The starting design was a 116-residue nanobody directed at a DivIVA domain-containing protein from an unclassified Cellulomonas. All structures described here were predicted, and every verdict on binding was calculated from them rather than measured.

Target sequence: MSRPAAQPISAAELRSTAVPRTRWREGYQTDQVDAAVERCVRAIDARAHGQRPELTADDVLALRFASTKFREGYDQDAVDDLLDRVVAALR

Starting nanobody: QVQLQESGGGLVQPGGSLRLSCAASGDILIITRMGWYRQSPGKQRELVATISIFSGEDHVYSVKGRFTISRENAKNAWYLQMNSLKPEDTGVYYCHARLFSFGKSWGQGTQVTVSS

In silico complex, binder last:
Amino acid sequence: MSRPAAQPISAAELRSTAVPRTRWREGYQTDQVDAAVERCVRAIDARAHGQRPELTADDVLALRFASTKFREGYDQDAVDDLLDRVVAALR
Amino acid sequence: QVQLQESGGGLVQPGGSLRLSCAASGDILIITRMGWYRQSPGKQRELVATISIFSGEDHVYSVKGRFTISRENAKNAWYLQMNSLKPEDTGVYYCHARLFSFGKSWGQGTQVTVSS
């Protein structure tokens, strides 16, 4: 019986996370994910310093990324897993 | 908790089409990804199609374009459109939801049989 638990991600960990890439499956457009991650890093940093974050957890859940096909993109499962941890950090 | 109920399975001739439905109830706001899996006799359950809430599109093609997963926002329902069905597509099809904080929910399955 697997017992997965989402752990909040720190800004430092998020900043240093390398997202796996894929070409033979649909992925997410890397520029869009990179921009979103930068916003998430800033939001988590702001919250850690008692400031109002740019993005709330609900804002993260509203993010949308264009798919990639037959070209390199970020692995969708990896991005979704990462954002789940971001949501946990912003709640 | 999220409950999933599949419908739309049945017997169909090769080359035919079926549309499977997955209705979600309960705490549906925590669903982050929906998927369809299938299991043929003697084989492991395999992913057929999946769509994330983070996708910019309401539909995704799979199985060499023969299948399409889609969502209908107003009904809390997801669909698997299966076209150009082949006997190898025969199996039990399961709806699957991934939930916030790595939770999961599975439907009970619906039988799809492709036979002449």

Residues are numbered sequentially along each chain, without an antibody numbering scheme. The nanobody lay across a target helix and a neighbouring loop. Its Arg33 (CDR1) formed salt bridges with Asp77 and Asp80 of the helix, and its Arg98 (CDR3) with Asp81 and Asp84. In CDR2, Ser52 hydrogen-bonded to the target's Tyr28 and Asp80, Phe54 nestled among its Leu61, Phe65, Asp80 and Leu83, and the backbone paired with that of its Phe65. Phe100 and Phe102 of CDR3 covered more of the helix, the latter also reaching the target's N-terminal segment.

Each mutant was compared with the parent sequence, meaning the best design up to that point.

## Mutant 1: position 55

Scoring Ser55Val suggested much better binding to the target. Serine at this CDR2 position had brushed the target's Tyr28, Arg64, Phe65 and Ser67. Valine added only a light touch on Gln76, but the neighbouring binder residue Phe54 now rested against Tyr28. A branched, nonpolar side chain may have steadied the loop beside these aromatic rings, although the contacts changed little for so large an effect. Val55 was carried forward.

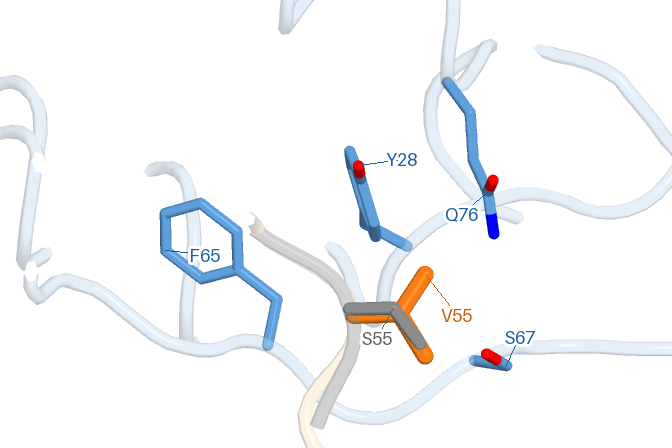
Ser55Val, with the old side chain gray, the new one orange, and target Tyr28, Phe65, Ser67 and Gln76 blue. Only one of the repeated predictions is pictured each time, with dashes for its possible hydrogen bonds; the description keeps to bonds found in a majority of the models.

## Mutant 2: positions 56 and 100

Swapping in Gly56Trp + Phe100Tyr was predicted to leave a weaker binder. Trp56 kept the backbone pairing and leaned on the target's Arg64 and Phe65, while Tyr100 added contact with its Arg91. However, the binder's Arg33 lost its bridge to Asp77, and Ser52 its bond to Asp80. The added bulk may have disturbed this polar network.

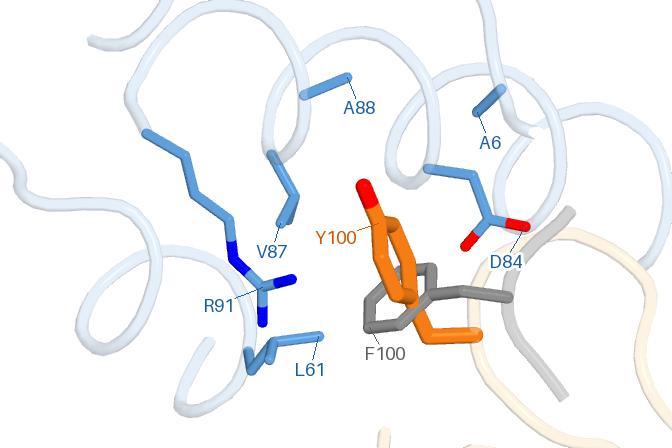
Phe100Tyr beside target Leu61, Asp84, Val87, Ala88 and Arg91.

## Mutant 3: positions 32 and 53

Thr32Ser + Ile53Val was a large predicted loss for binding. Each replacement removed one carbon. Ser32 gave up threonine's faint contact with the target's Asp84, Val53 kept the backbone hydrogen bond to its Arg64, and the binder's Phe100 slipped off Val87. Looser packing is plausible, but these modest changes hardly explained the size of the drop.

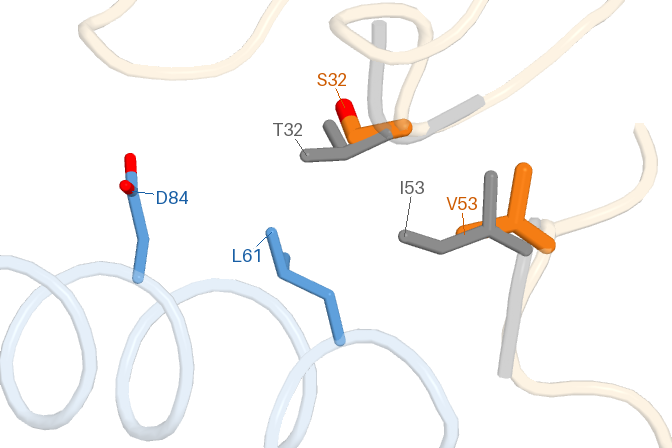
Thr32Ser and Ile53Val near target Leu61 and Asp84.

## Mutant 4: positions 55 and 57

When Val55Ser + Glu57Asn was introduced, predicted affinity fell. With serine restored, the binder's Phe54 again lost contact with the target's Tyr28, consistent with the first mutant. Glu57 had hydrogen-bonded to both the backbone and side chain of target Ser67, whereas the shorter asparagine only grazed it.

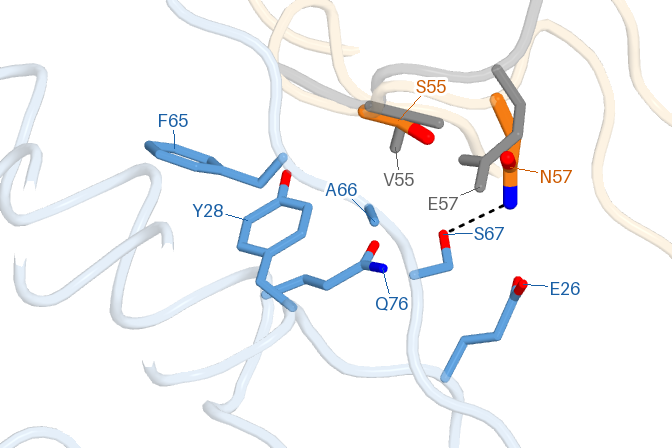
Val55Ser and Glu57Asn with target Tyr28, Phe65, Ser67 and Gln76.

## Mutant 5: positions 33 and 57

With Arg33Val + Glu57Lys, the binder was predicted to hold the target far less firmly. No reliable binding arrangement emerged. In the parent sequence, Arg33 had engaged the target's Gln76, Asp77 and Asp80, which the short, uncharged valine could not be expected to do. Lys57 also reversed the charge beside target Ser67, so the damage could not be assigned to one replacement.

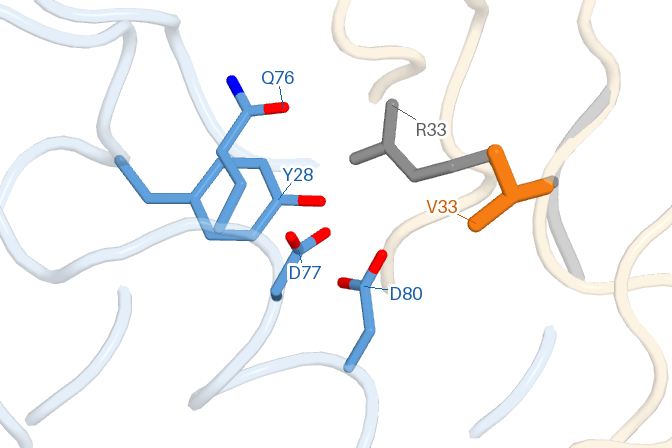
Arg33Val, overlaid on the parent's pose, with target Tyr28, Gln76, Asp77 and Asp80.

## Mutant 6: position 52

The Ser52Thr mutant fell far short of the parent sequence in modelled binding. Serine had hydrogen-bonded to the target's Tyr28 and Asp80. Threonine keeps the hydroxyl and adds only a methyl group, yet the mutant could not be placed on the target with confidence. The site probably had no room to spare.

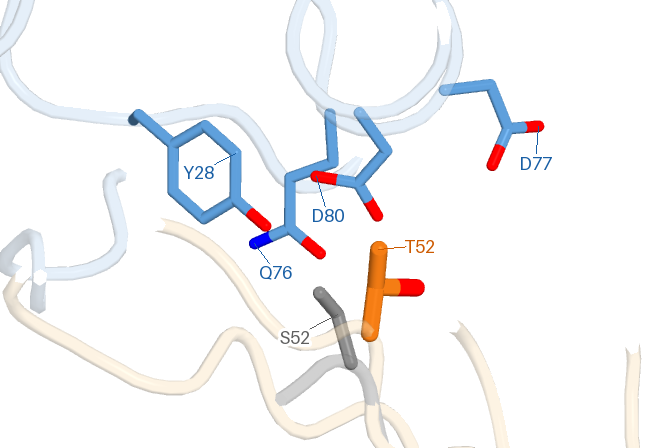
Ser52Thr, overlaid on the parent's pose, with target Tyr28, Gln76, Asp77 and Asp80.

## Mutant 7: positions 54 and 98

Scoring Phe54Trp + Arg98Lys suggested better binding. Tryptophan retained contact with the target's Leu63, Phe65, Asp80 and Leu83, gave up Tyr28 and Leu61, and gained a hydrogen bond to the backbone of its Val60. An indole has an NH donor that phenylalanine lacks, which suits a largely nonpolar pocket with a backbone carbonyl within reach. Meanwhile, the binder's Val55 settled against Tyr28, and Lys98 bridged to Asp81 but not Asp84. Both replacements were carried forward.

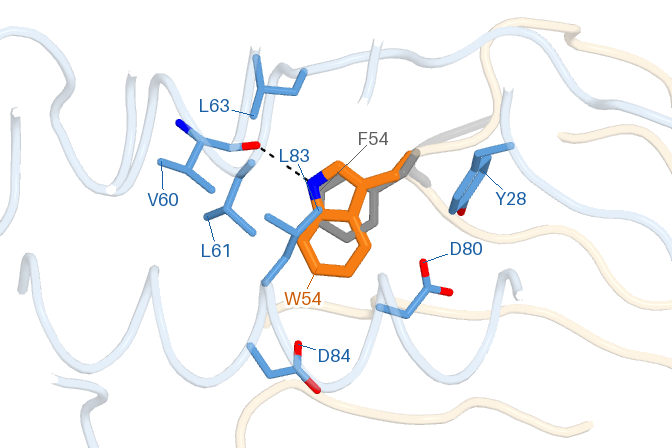
Phe54Trp among target Tyr28, Val60, Leu61, Leu63, Asp80 and Leu83.

## Mutant 8: positions 54 and 55

Swapping in Trp54Phe + Val55Ser gave a weaker binder in the calculations. The double reversion removed the hydrogen bond to target Val60 and valine's packing against Tyr28. Farther away, the binder's Ile30 lost target Leu61, and Phe100 lost Ala88 and Arg91, suggesting that CDR2 influenced how the other loops were seated.

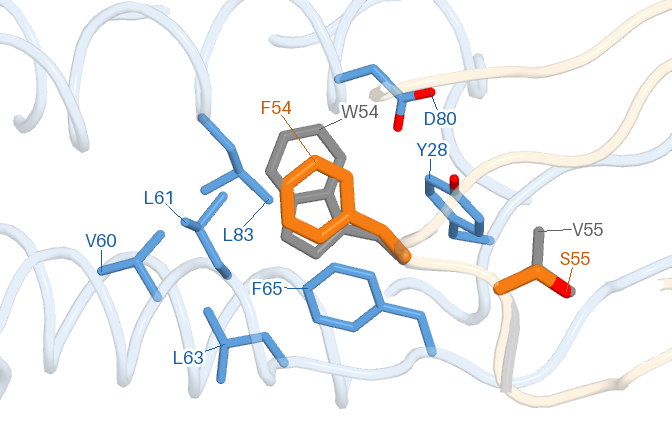
Trp54Phe and Val55Ser with target Tyr28, Val60, Leu61 and Phe65.

## Mutant 9: position 52

Ser52Lys was a large computed loss for binding. Lysine might seem a good partner for the target's Asp80, but it replaced the small hydroxyl side chain that linked Asp80 and Tyr28, and no dependable complex was obtained. As with threonine, lack of space was the likely cause.

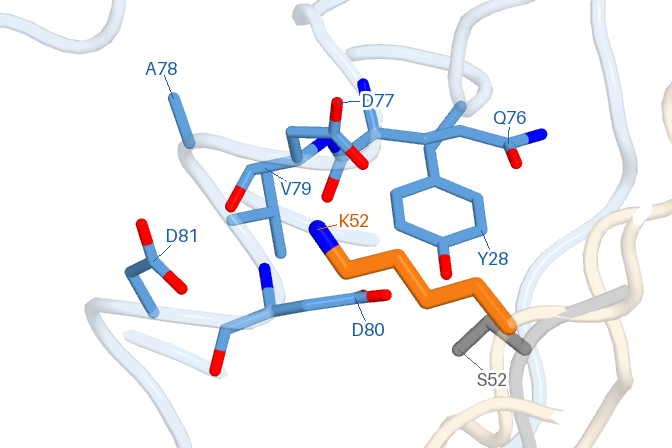
Ser52Lys, overlaid on the parent's pose, with target Tyr28, Asp77, Asp80 and Asp81.

## Mutant 10: positions 32 and 57

When Thr32Asp + Glu57Gln was put into the binder, predicted affinity fell sharply. Asp32 placed a negative charge close to the target's Asp84, where neutral threonine had been, and probably repelled the acidic helix. Gln57 also lost glutamate's hydrogen bonds to target Ser67.

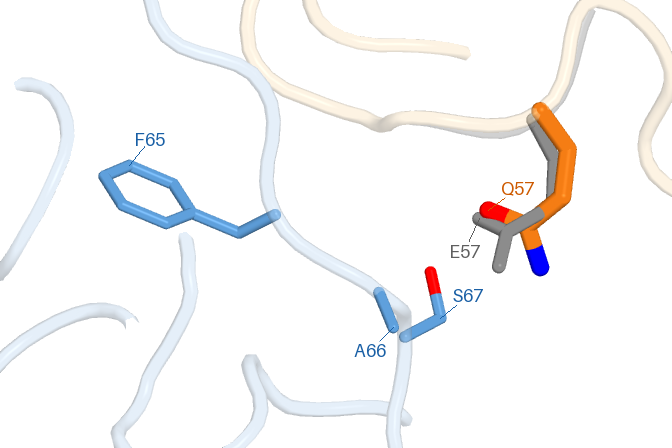
Glu57Gln beside target Phe65, Ala66 and Ser67.

## Mutant 11: positions 32 and 100

With Thr32Ile + Phe100Trp, the modelled binder held the target less firmly. Ile32 made no lasting contact. Trp100 reached the target's Leu61 and kept Val87 and Arg91, but left Asp84 and Ala88, while the binder's Ile30 lost Leu61. The larger ring may have displaced a neighbour rather than adding to the interface.

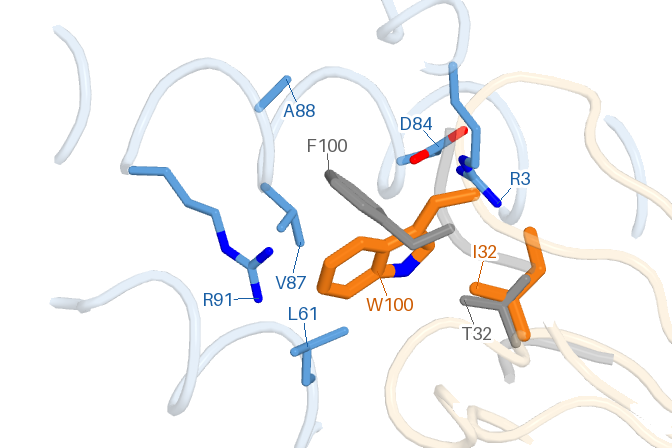
Thr32Ile and Phe100Trp with target Leu61, Asp84, Val87, Ala88 and Arg91.

## Mutant 12: positions 57 and 100

The Glu57Gln + Phe100Gln mutant roughly matched the parent sequence in predicted binding and was not adopted. Gln57 kept a hydrogen bond to target Ser67, while Gln100 only skimmed the surface that phenylalanine had covered. The ring at position 100 therefore seemed dispensable. Tolerance of Gln57 here also pointed to Asp32 as the likelier problem in mutant 10.

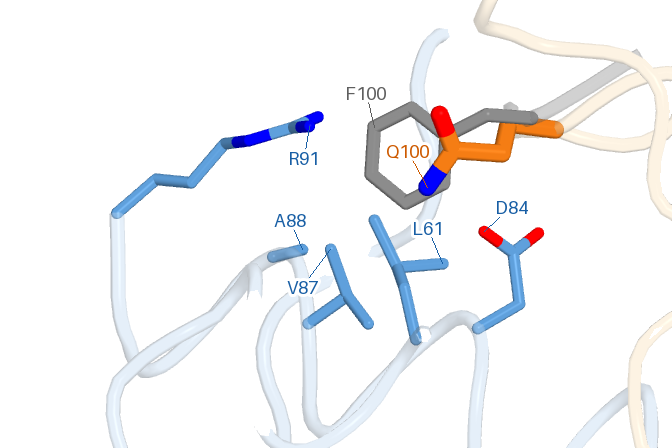
Phe100Gln with target Leu61, Asp84, Val87, Ala88 and Arg91.

## Mutant 13: positions 32 and 57

Scoring Thr32Leu + Glu57Ser suggested improved binding. Leucine lay against the target's Asp84, which threonine had only grazed, whereas Ser57 made no consistent contact. The binder's Trp54 gained target Tyr28, and Phe102 gained Arg85 and a backbone hydrogen bond to Asp84. This closer fit apparently outweighed the lost bonds to Ser67 and between binder Ser52 and Asp80. Neither replacement was tested alone, and both were carried forward.

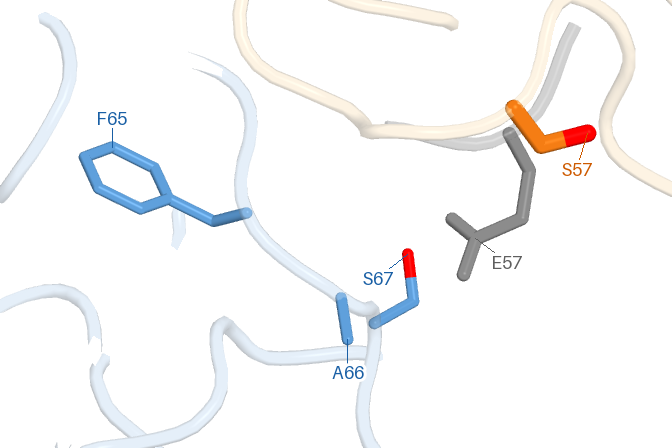
Glu57Ser beside target Phe65, Ala66 and Ser67.

## Mutant 14: position 54

Swapping in Trp54Phe was expected to weaken the binder. Phenylalanine covered the same target residues, plus Leu61, but could not hydrogen-bond to the Val60 backbone. The binder's Ile53, Phe100 and Phe102 also shed contacts, though others returned. This single replacement isolated the benefit of tryptophan, which probably came from its polar anchor and larger ring.

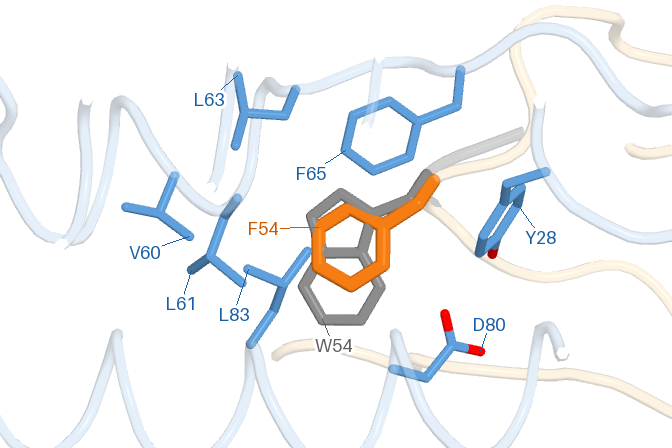
Trp54Phe among target Tyr28, Val60, Leu61, Leu63, Phe65 and Leu83.

## Mutant 15: positions 32 and 101

Leu32Asn + Ser101Phe was a severe predicted loss for binding. Asn32 traded packing against the target's Asp84 for a hydrogen bond. Phe101 reached its Ala6 but lost the backbone bond that Ser101 had made to Asp84. The binder's Ile30 and Ile53 both left target Leu61, and Trp54 left Tyr28, suggesting that the whole binding face had shifted.

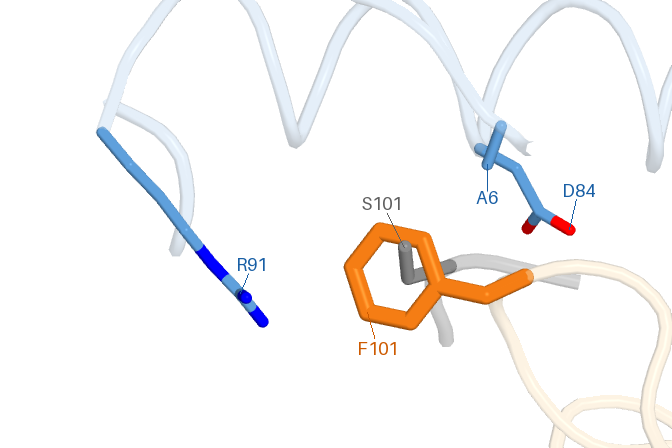
Ser101Phe with target Ala6, Asp84 and Arg91.

## Mutant 16: position 102

When Phe102Gly was introduced, computed affinity dropped. The ring had spanned the target's Ala6, Asp81, Asp84 and Arg85, and the backbone had bonded to Asp84. Glycine kept only a glancing contact with Asp84. The phenylalanine apparently provided useful packing between the helix and the N-terminal segment.

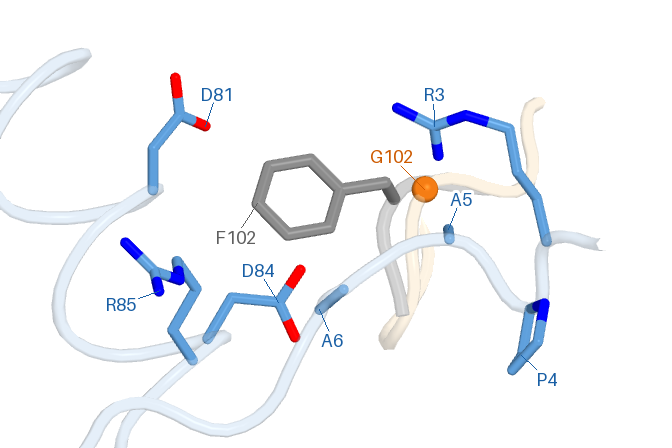
Phe102Gly with target Ala6, Asp81, Asp84 and Arg85.

## Mutant 17: positions 33 and 101

With Arg33Lys + Ser101Tyr, the predicted hold on the target was far weaker. Lysine preserved the salt bridges to the target's Asp77 and Asp80 but lost the hydrogen bond to Gln76. Tyr101 engaged target Arg91 and lost the backbone bond to Asp84. As in mutant 15, an aromatic residue at 101 coincided with binder Ile30 and Trp54 leaving Leu61 and Tyr28, although the lysine may have shared the blame.

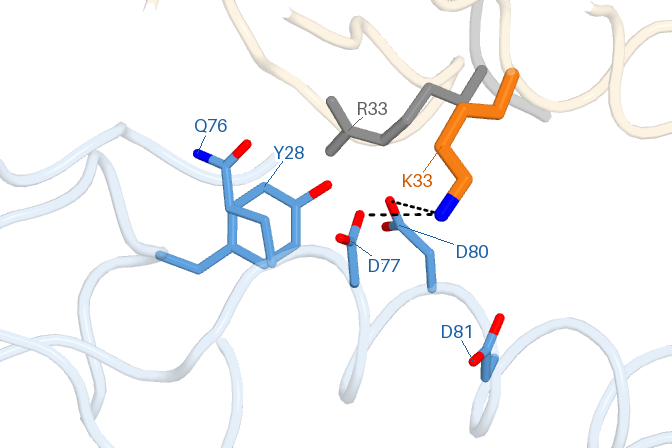
Arg33Lys with target Gln76, Asp77 and Asp80.

## Mutant 18: position 101

The Ser101Gly mutant paralleled the parent sequence in modelled binding, and serine was retained. Glycine preserved the hydrogen bond to target Asp84, which came from the backbone. The position seemed to need small size rather than a hydroxyl.

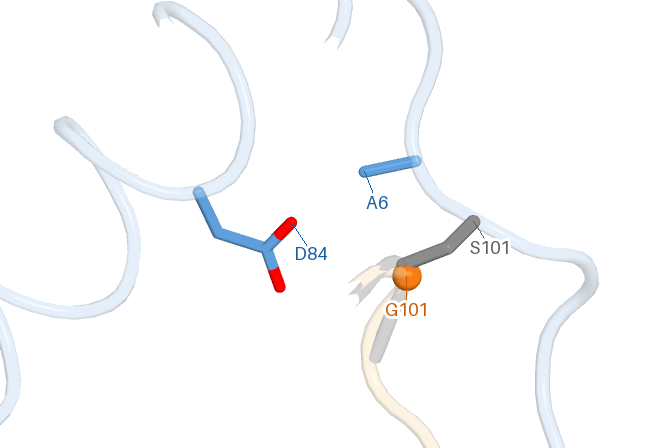
Ser101Gly with target Ala6 and Asp84.

## Mutant 19: positions 54 and 102

Scoring Trp54Phe + Phe102Gly suggested poorer binding, as it had for each replacement alone. Phe54 lacked the bond to target Val60 and the contact with Tyr28, and Gly102 only brushed the target's Arg3 and Asp84. Contacts gained elsewhere did not appear to compensate.

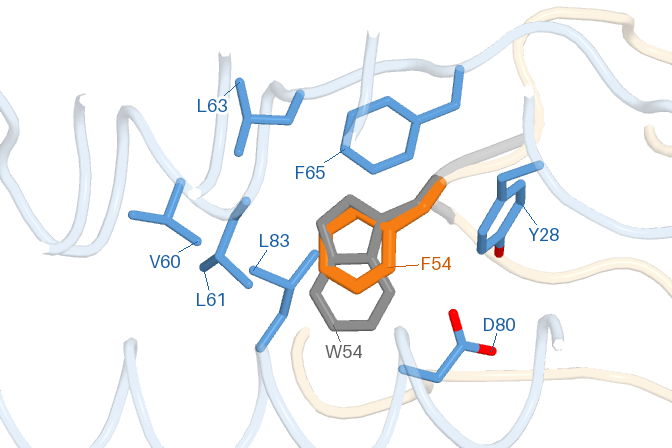
Trp54Phe among target Tyr28, Val60, Leu61, Leu63, Phe65 and Leu83.

## What the target favored

The best design was mutant 13, carrying Thr32Leu + Phe54Trp + Ser55Val + Glu57Ser + Arg98Lys. Its interface was modelled with confidence, and its predicted binding was far better than that of the starting design.

Final nanobody: QVQLQESGGGLVQPGGSLRLSCAASGDILIILRMGWYRQSPGKQRELVATISIWVGSDHVYSVKGRFTISRENAKNAWYLQMNSLKPEDTGVYYCHAKLFSFGKSWGQGTQVTVSS

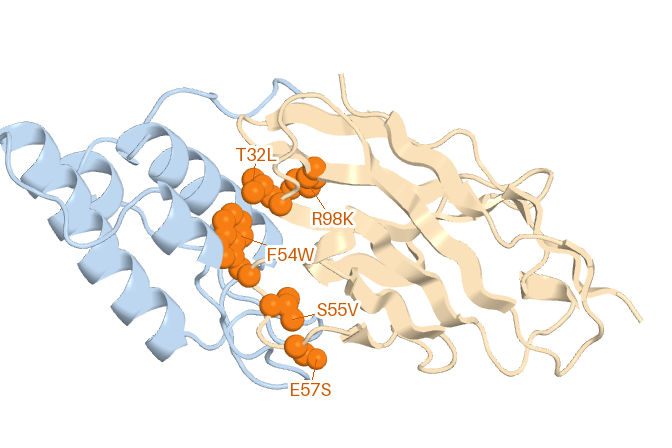
The final complex, with the target pale blue, the binder pale orange and the replaced side chains as orange spheres.

The predictions favored a CDR2 that paired its backbone with target Phe65, with a small serine at 52, tryptophan at 54 to fill the pocket and bond to the Val60 backbone, and valine at 55. Against the acidic helix, they favored phenylalanine at 102 and a small residue at 101. The best design also met that helix with Arg33, Lys98 and Leu32, although these were never tested individually. Positions 57 and 100 appeared more forgiving, since both accepted glutamine together.

The clearest predicted liabilities were enlarging Ser52 and removing the ring of Phe102. On the weaker evidence of paired replacements, the predictions also argued against replacing Arg33, placing an acid at 32 beside target Asp84, and crowding position 101 with an aromatic side chain.